# Minibinder edits against RuvC

The target is the Holliday junction nuclease RuvC from Bacillales.

Target sequence: MQLTNESTIMGIDASLTSTGVAITTFEQKIVILHTIKTNADTPIHKRIHFVYMELEKIIDENYVQLILCENNYTGGSKEVNWVIGIIFLIAANKGIEIKTYAPTSIKKAITGNGRASKKEIKPAIHKIYGELRTNEHVRDALAIIHCYFAKEEG

Starting binder, the first template: MKFFFDNPQYMLDAMIMAIEALAENFGPKGPFVEKAKKLLKKQLEQYEKEISDETAEKLKKLLAQ

Structure prediction before any mutation:
Amino acid sequence: MQLTNESTIMGIDASLTSTGVAITTFEQKIVILHTIKTNADTPIHKRIHFVYMELEKIIDENYVQLILCENNYTGGSKEVNWVIGIIFLIAANKGIEIKTYAPTSIKKAITGNGRASKKEIKPAIHKIYGELRTNEHVRDALAIIHCYFAKEEG
Amino acid sequence: MKFFFDNPQYMLDAMIMAIEALAENFGPKGPFVEKAKKLLKKQLEQYEKEISDETAEKLKKLLAQ
């Protein structure tokens, strides 16, 4: 149940194989944690199309008003940027705002260290959101959301 | 509701990359590729002043089929 107006924020950790999705309220309360998986044996265009359809469905079902992702303009893999591109296509079609954050900004917001390792990310997420049964991709999506609140609240 | 991006150059470059990859695998006339091109064209019309000449040229080639 939405708390005030059914609006939510989505963080996305883009990956063709395993996209992490986190949705919170504008009070940073978790609504959905989800992973969109595709099989590497499936043709790439079908994988991209599947990710598109799943993201669009999740966005519609949860009244997402703001999408947050990592800025991978430099250094991102082709597969990551394909998923980023379809996120932009969806947002453009639906008129949803997107904000992007540098990887170092996200890491700094959750750990205090812009070059934090994966070993540092998990406990930091648990400190912020509590003990959760998650995977790396969902934790990275939650980290992006926290970065938004840390920057917009501070 | 009005759509807003904080980095139009990144947005359009990433959209181009996604469409190029899909066209490479589906063919340039596939229904998903055509839908994506229509969305891209709408964004070009909104942000054409805020992108590099290189990106604008890639867009024109992609939309020309």

All structures and outcomes here come from computational prediction, not measurement, and real binding may differ.

## Step 1: leucine in place of Asp6

Binder Asp6 sits in the N-terminal loop and only grazes the target's Ile98, Lys99 and Thr100. With leucine there, the design ranks worse than the template. It has no reliable predicted pose, so contacts cannot explain the drop.

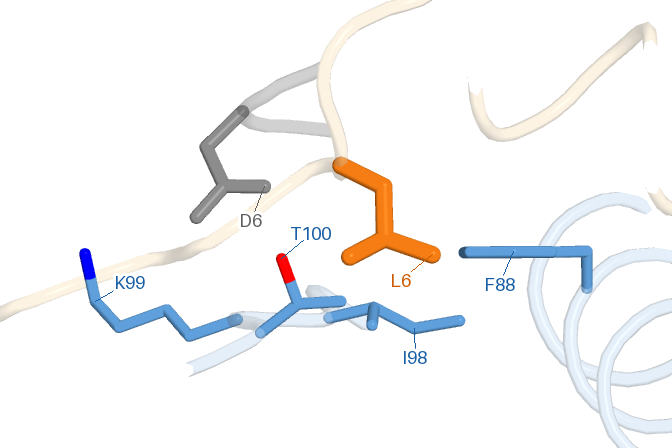
Leucine (orange) in place of Asp6 (gray), overlaid on the template's pose, with target Phe88, Ile98, Lys99 and Thr100 in blue. These views use one predicted model apiece and draw its polar contacts as dashes; the text counts only contacts that most of the models share.

## Step 2: threonine in place of Asp6

The same lightly contacting aspartate becomes threonine, which is small and polar. This edit is predicted to be harmful, and the binder's placement is uncertain. Both replacements remove a negative charge, which may matter near target Lys99.

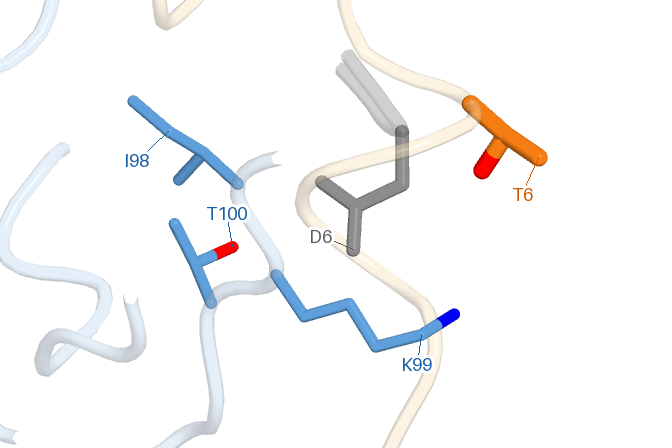
Threonine in place of Asp6, overlaid on the template's pose beside target Ile98, Lys99 and Thr100.

## Step 3: arginine in place of Phe32

Phe32, on the binder's second helix, rests against target His49 and Tyr52. Computed binding goes down with arginine. No dependable pose emerges; a flexible, charged chain is probably a poor substitute for a ring against these aromatic residues.

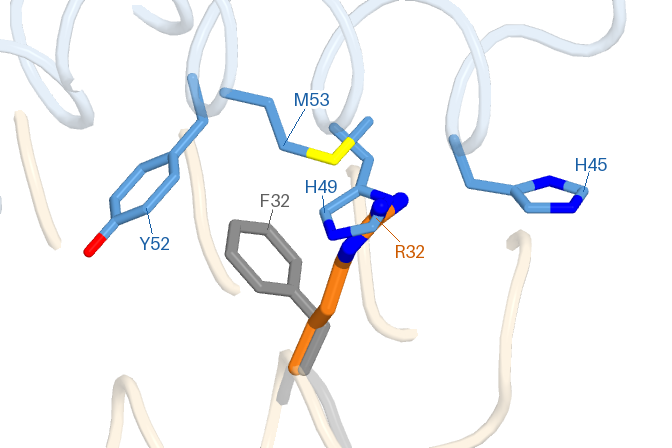
Arginine in place of Phe32, overlaid on the template's pose near target His45, His49, Tyr52 and Met53.

## Step 4: leucine in place of Tyr10

Tyr10, on the binder's first helix, touches target Asn71, Asn72, Tyr73, Ile84 and Phe88 and hydrogen-bonds to the Asn72 backbone. The leucine variant ranks worse. Its pose is unresolved, but a leucine side chain has less reach and cannot form that bond, which may explain the loss.

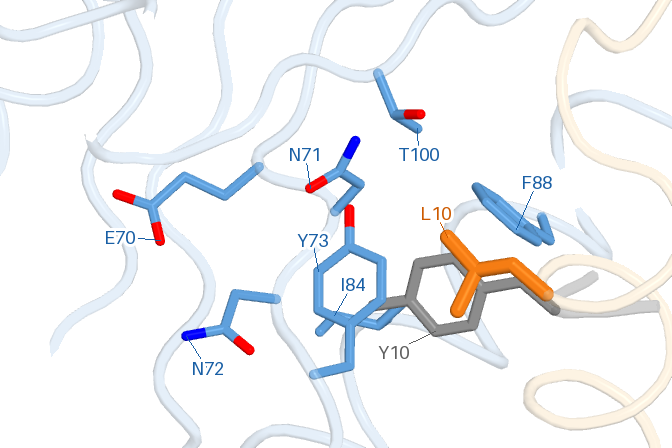
Leucine in place of Tyr10, with target Asn71, Asn72, Tyr73, Ile84 and Phe88.

## Step 5: phenylalanine in place of Gln43

Binder Gln43, on helix 2, contacts target Ala92. Phenylalanine leaves the ranking about level, and the template stays. The ring also reaches only Ala92, so its bulk seems to add little. Elsewhere, binder Asn7 takes over from Asp13 in packing against target Tyr73, while binder Phe4 and Phe5 lose target Glu97 and Phe88, respectively.

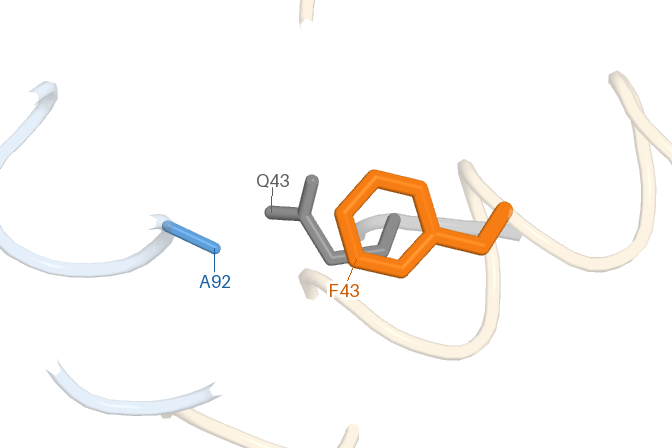
Phenylalanine in place of Gln43, beside target Ala92.

## Step 6: glutamate in place of Phe32

An acidic side chain replaces the binder ring that lies against target His49 and Tyr52. The edit is expected to reduce affinity, and the complex cannot be modelled with confidence. Since either charge fares poorly, lost ring packing is the likelier cause.

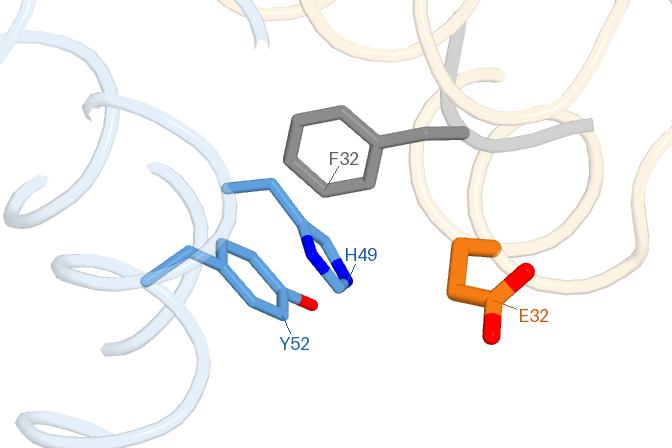
Glutamate in place of Phe32, with target His49 and Tyr52.

## Step 7: isoleucine in place of Asp13

Binder Asp13, on helix 1, touches target Tyr73 and hydrogen-bonds to it. Isoleucine ranks worse. The pose is uncertain, though losing a polar partner for the tyrosine could contribute.

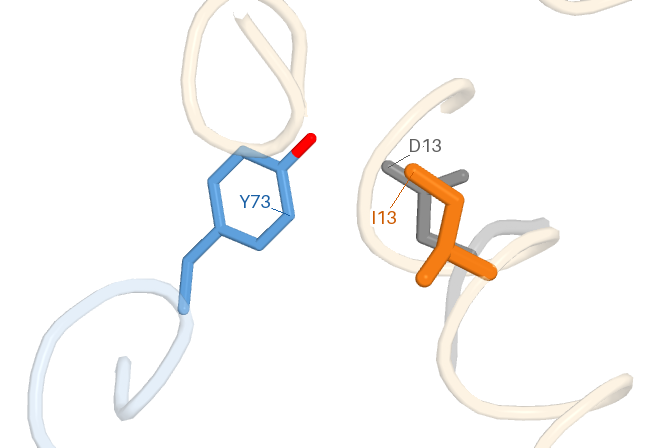
Isoleucine in place of Asp13, overlaid on the template's pose beside target Tyr73.

## Step 8: aspartate in place of Gln43

The binder glutamine next to target Ala92 becomes shorter and charged. Computed binding falls, with no trustworthy pose. Given that phenylalanine is tolerated, this spot may need a neutral side chain or one with more reach.

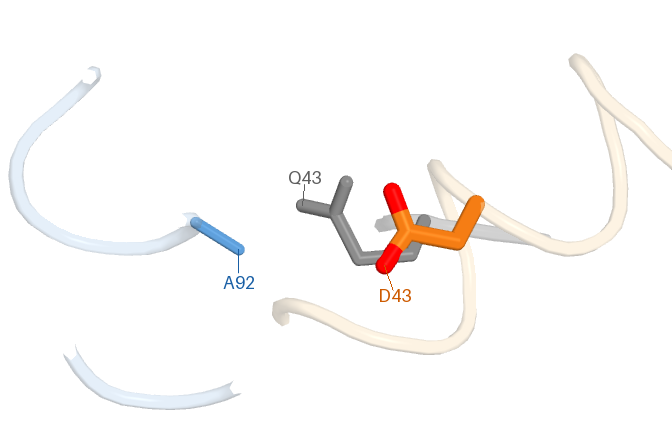
Aspartate in place of Gln43, next to target Ala92.

## Step 9: aspartate in place of Ala18

Binder Ala18, midway along helix 1, lies against target Trp82 and Gly85. Aspartate is predicted to be very harmful. The binder has no clear placement. Glycine lets helices approach closely, probably leaving neither room nor water for a carboxylate.

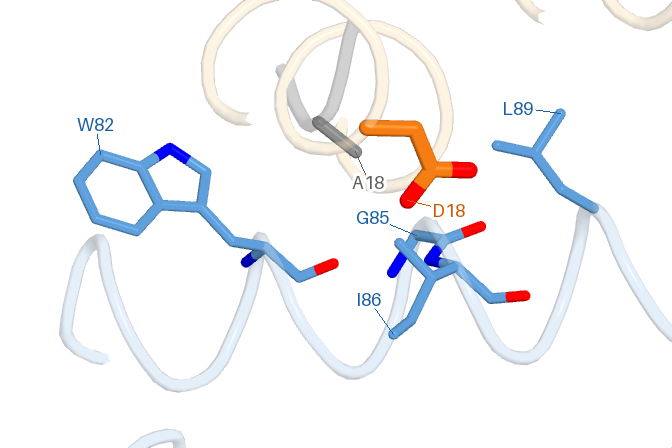
Aspartate in place of Ala18, overlaid on the template's pose among target Trp82, Gly85, Ile86 and Leu89.

## Step 10: histidine in place of Phe32

Histidine puts a smaller, more polar ring where the binder meets target His49 and Tyr52. The variant ranks worse and lacks a convincing pose. All three replacements here suggest that the patch prefers a hydrophobic partner.

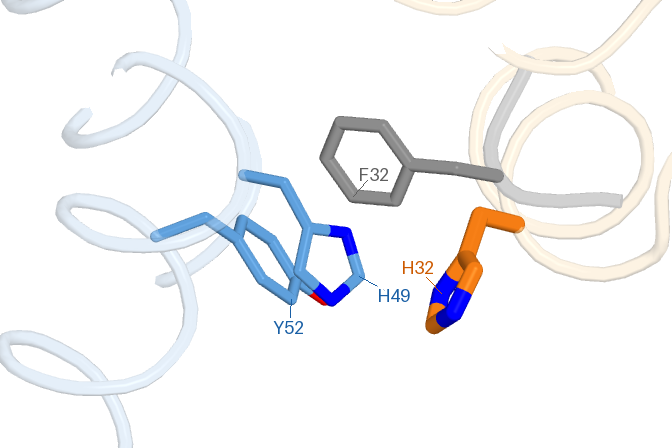
Histidine in place of Phe32, facing target His49 and Tyr52.

## Step 11: alanine in place of Leu40

Binder Leu40, on helix 2, makes no consistent contact with the target. With alanine, computed binding rises sharply, and this variant becomes the template. Ala40 has no stable target contact either, so contacts do not explain the gain. A smaller side chain might let the binder's helices settle together more favorably.

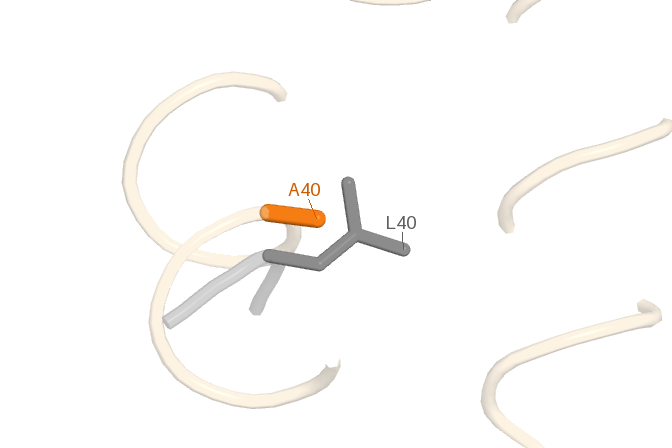
Alanine in place of Leu40, with no target residue near enough to show.

## Step 12: isoleucine in place of Leu39

The binder's neighboring Leu39 leans on target Leu89 and Asn93. Isoleucine is predicted to be helpful and is carried forward. It keeps both contacts and adds target Ala92, while binder Met17 picks up target Trp82. Branching nearer the backbone may fit this surface more closely.

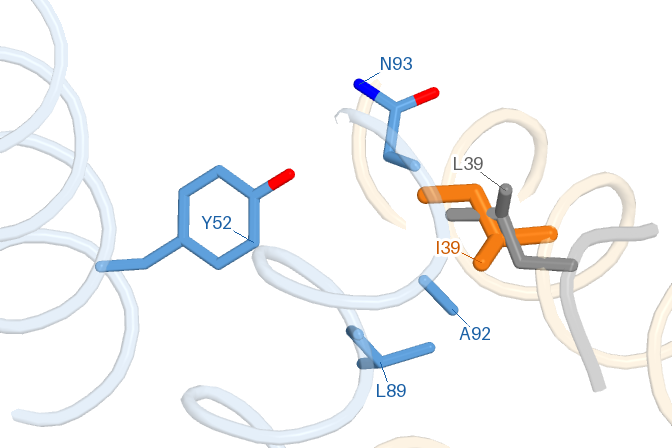
Isoleucine in place of Leu39, with target Tyr52, Leu89, Ala92 and Asn93.

## Step 13: leucine in place of Tyr10

In the current template, binder Tyr10 still spans target Asn71, Asn72, Tyr73, Ile84 and Phe88, bonding to the Asn72 backbone. Leucine ranks far worse and is not kept. It loses Ile84 and Asn72, hydrogen bond included. Binder Asp13 also loses its bond to target Tyr73, and binder Ile39 its contact with target Ala92. Tyrosine's length and hydroxyl appear to help anchor the helix.

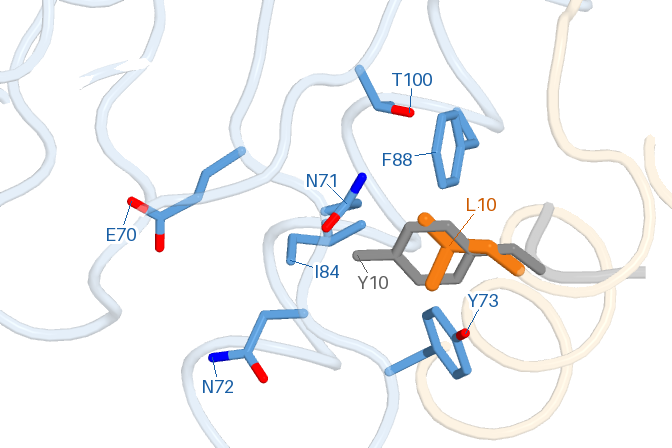
Leucine in place of Tyr10, near target Asn71, Asn72, Tyr73, Ile84 and Phe88.

## Step 14: serine in place of Ile19

Binder Ile19, on helix 1, just brushes target Leu89. Serine is expected to reduce affinity greatly, so the template stands. The marginal contact persists and offers no explanation; isoleucine may instead support the binder's own hydrophobic core.

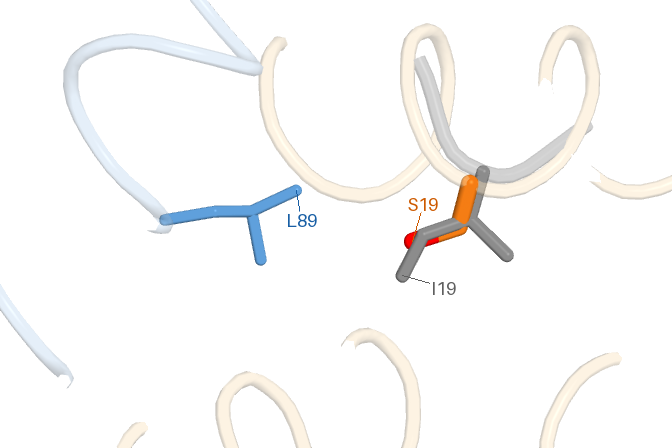
Serine in place of Ile19, near target Leu89.

## Step 15: leucine in place of Ala14

Binder Ala14, on helix 1, touches target Ile84 and Phe88. Computed binding goes up with leucine, which joins the template. It holds both contacts and reaches target Asn81, plausibly filling spare space.

Binder Phe3 and Phe5 gain target Ile98 and Thr100, respectively, and the hydrogen bond to target Tyr73 passes from binder Asp13 to Asn7. Binder Phe4 loses target Glu97, and binder Tyr10 loses target Ile84.

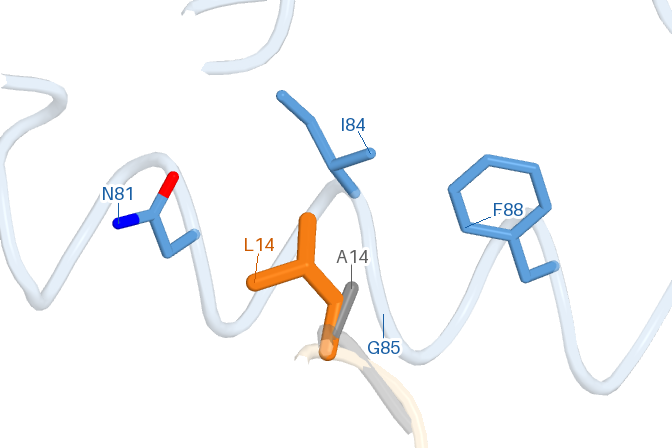
Leucine in place of Ala14, among target Asn81, Ile84, Gly85 and Phe88.

## Step 16: valine in place of Ala21

Binder Ala21, further along helix 1, contacts target Trp82, and its backbone hydrogen-bonds to target His45. Valine ranks better and is kept. It still meets Trp82, though the backbone bond disappears. Binder Leu22 gains target His45, and binder Asn7 stops packing against target Tyr73 but keeps its hydrogen bond. Extra nonpolar surface against the tryptophan may outweigh these losses.

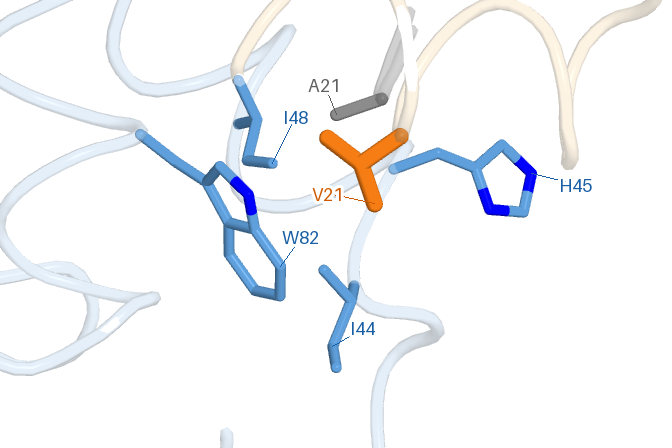
Valine in place of Ala21, with target Ile44, His45, Ile48 and Trp82.

## Leu14, Val21, Ile39 and Ala40 together

The best design carries these four edits, ranks far better than the start and has a confidently predicted interface.

Its sequence: MKFFFDNPQYMLDLMIMAIEVLAENFGPKGPFVEKAKKIAKKQLEQYEKEISDETAEKLKKLLAQ

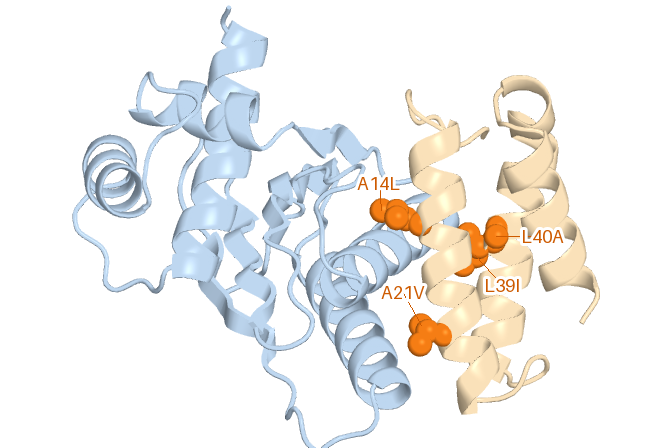
The whole complex, with the target pale blue, the binder pale orange and the four edited side chains as orange spheres.

The predictions favor a largely hydrophobic binder face over the target helix running through Asn81 to Asn93. On binder helix 1, that means tyrosine at 10 to bond with the target's Asn72 backbone, leucine at 14, a small alanine at 18 and valine at 21. On helix 2, they favor phenylalanine at 32 against target His49 and Tyr52, and isoleucine at 39. Binder Phe3, Phe5, Met11, Met15, Leu22 and Phe26 add packing, and Lys35 forms a salt bridge with target Glu56, though no edit tests these.

Positions with little or no target contact matter too: the predictions prefer aspartate at binder position 6, isoleucine at 19 and alanine at 40. They argue against aspartate at 18 or 43, charged or polar residues at 32, leucine at 10, serine at 19 and, at least in the starting design, isoleucine at 13.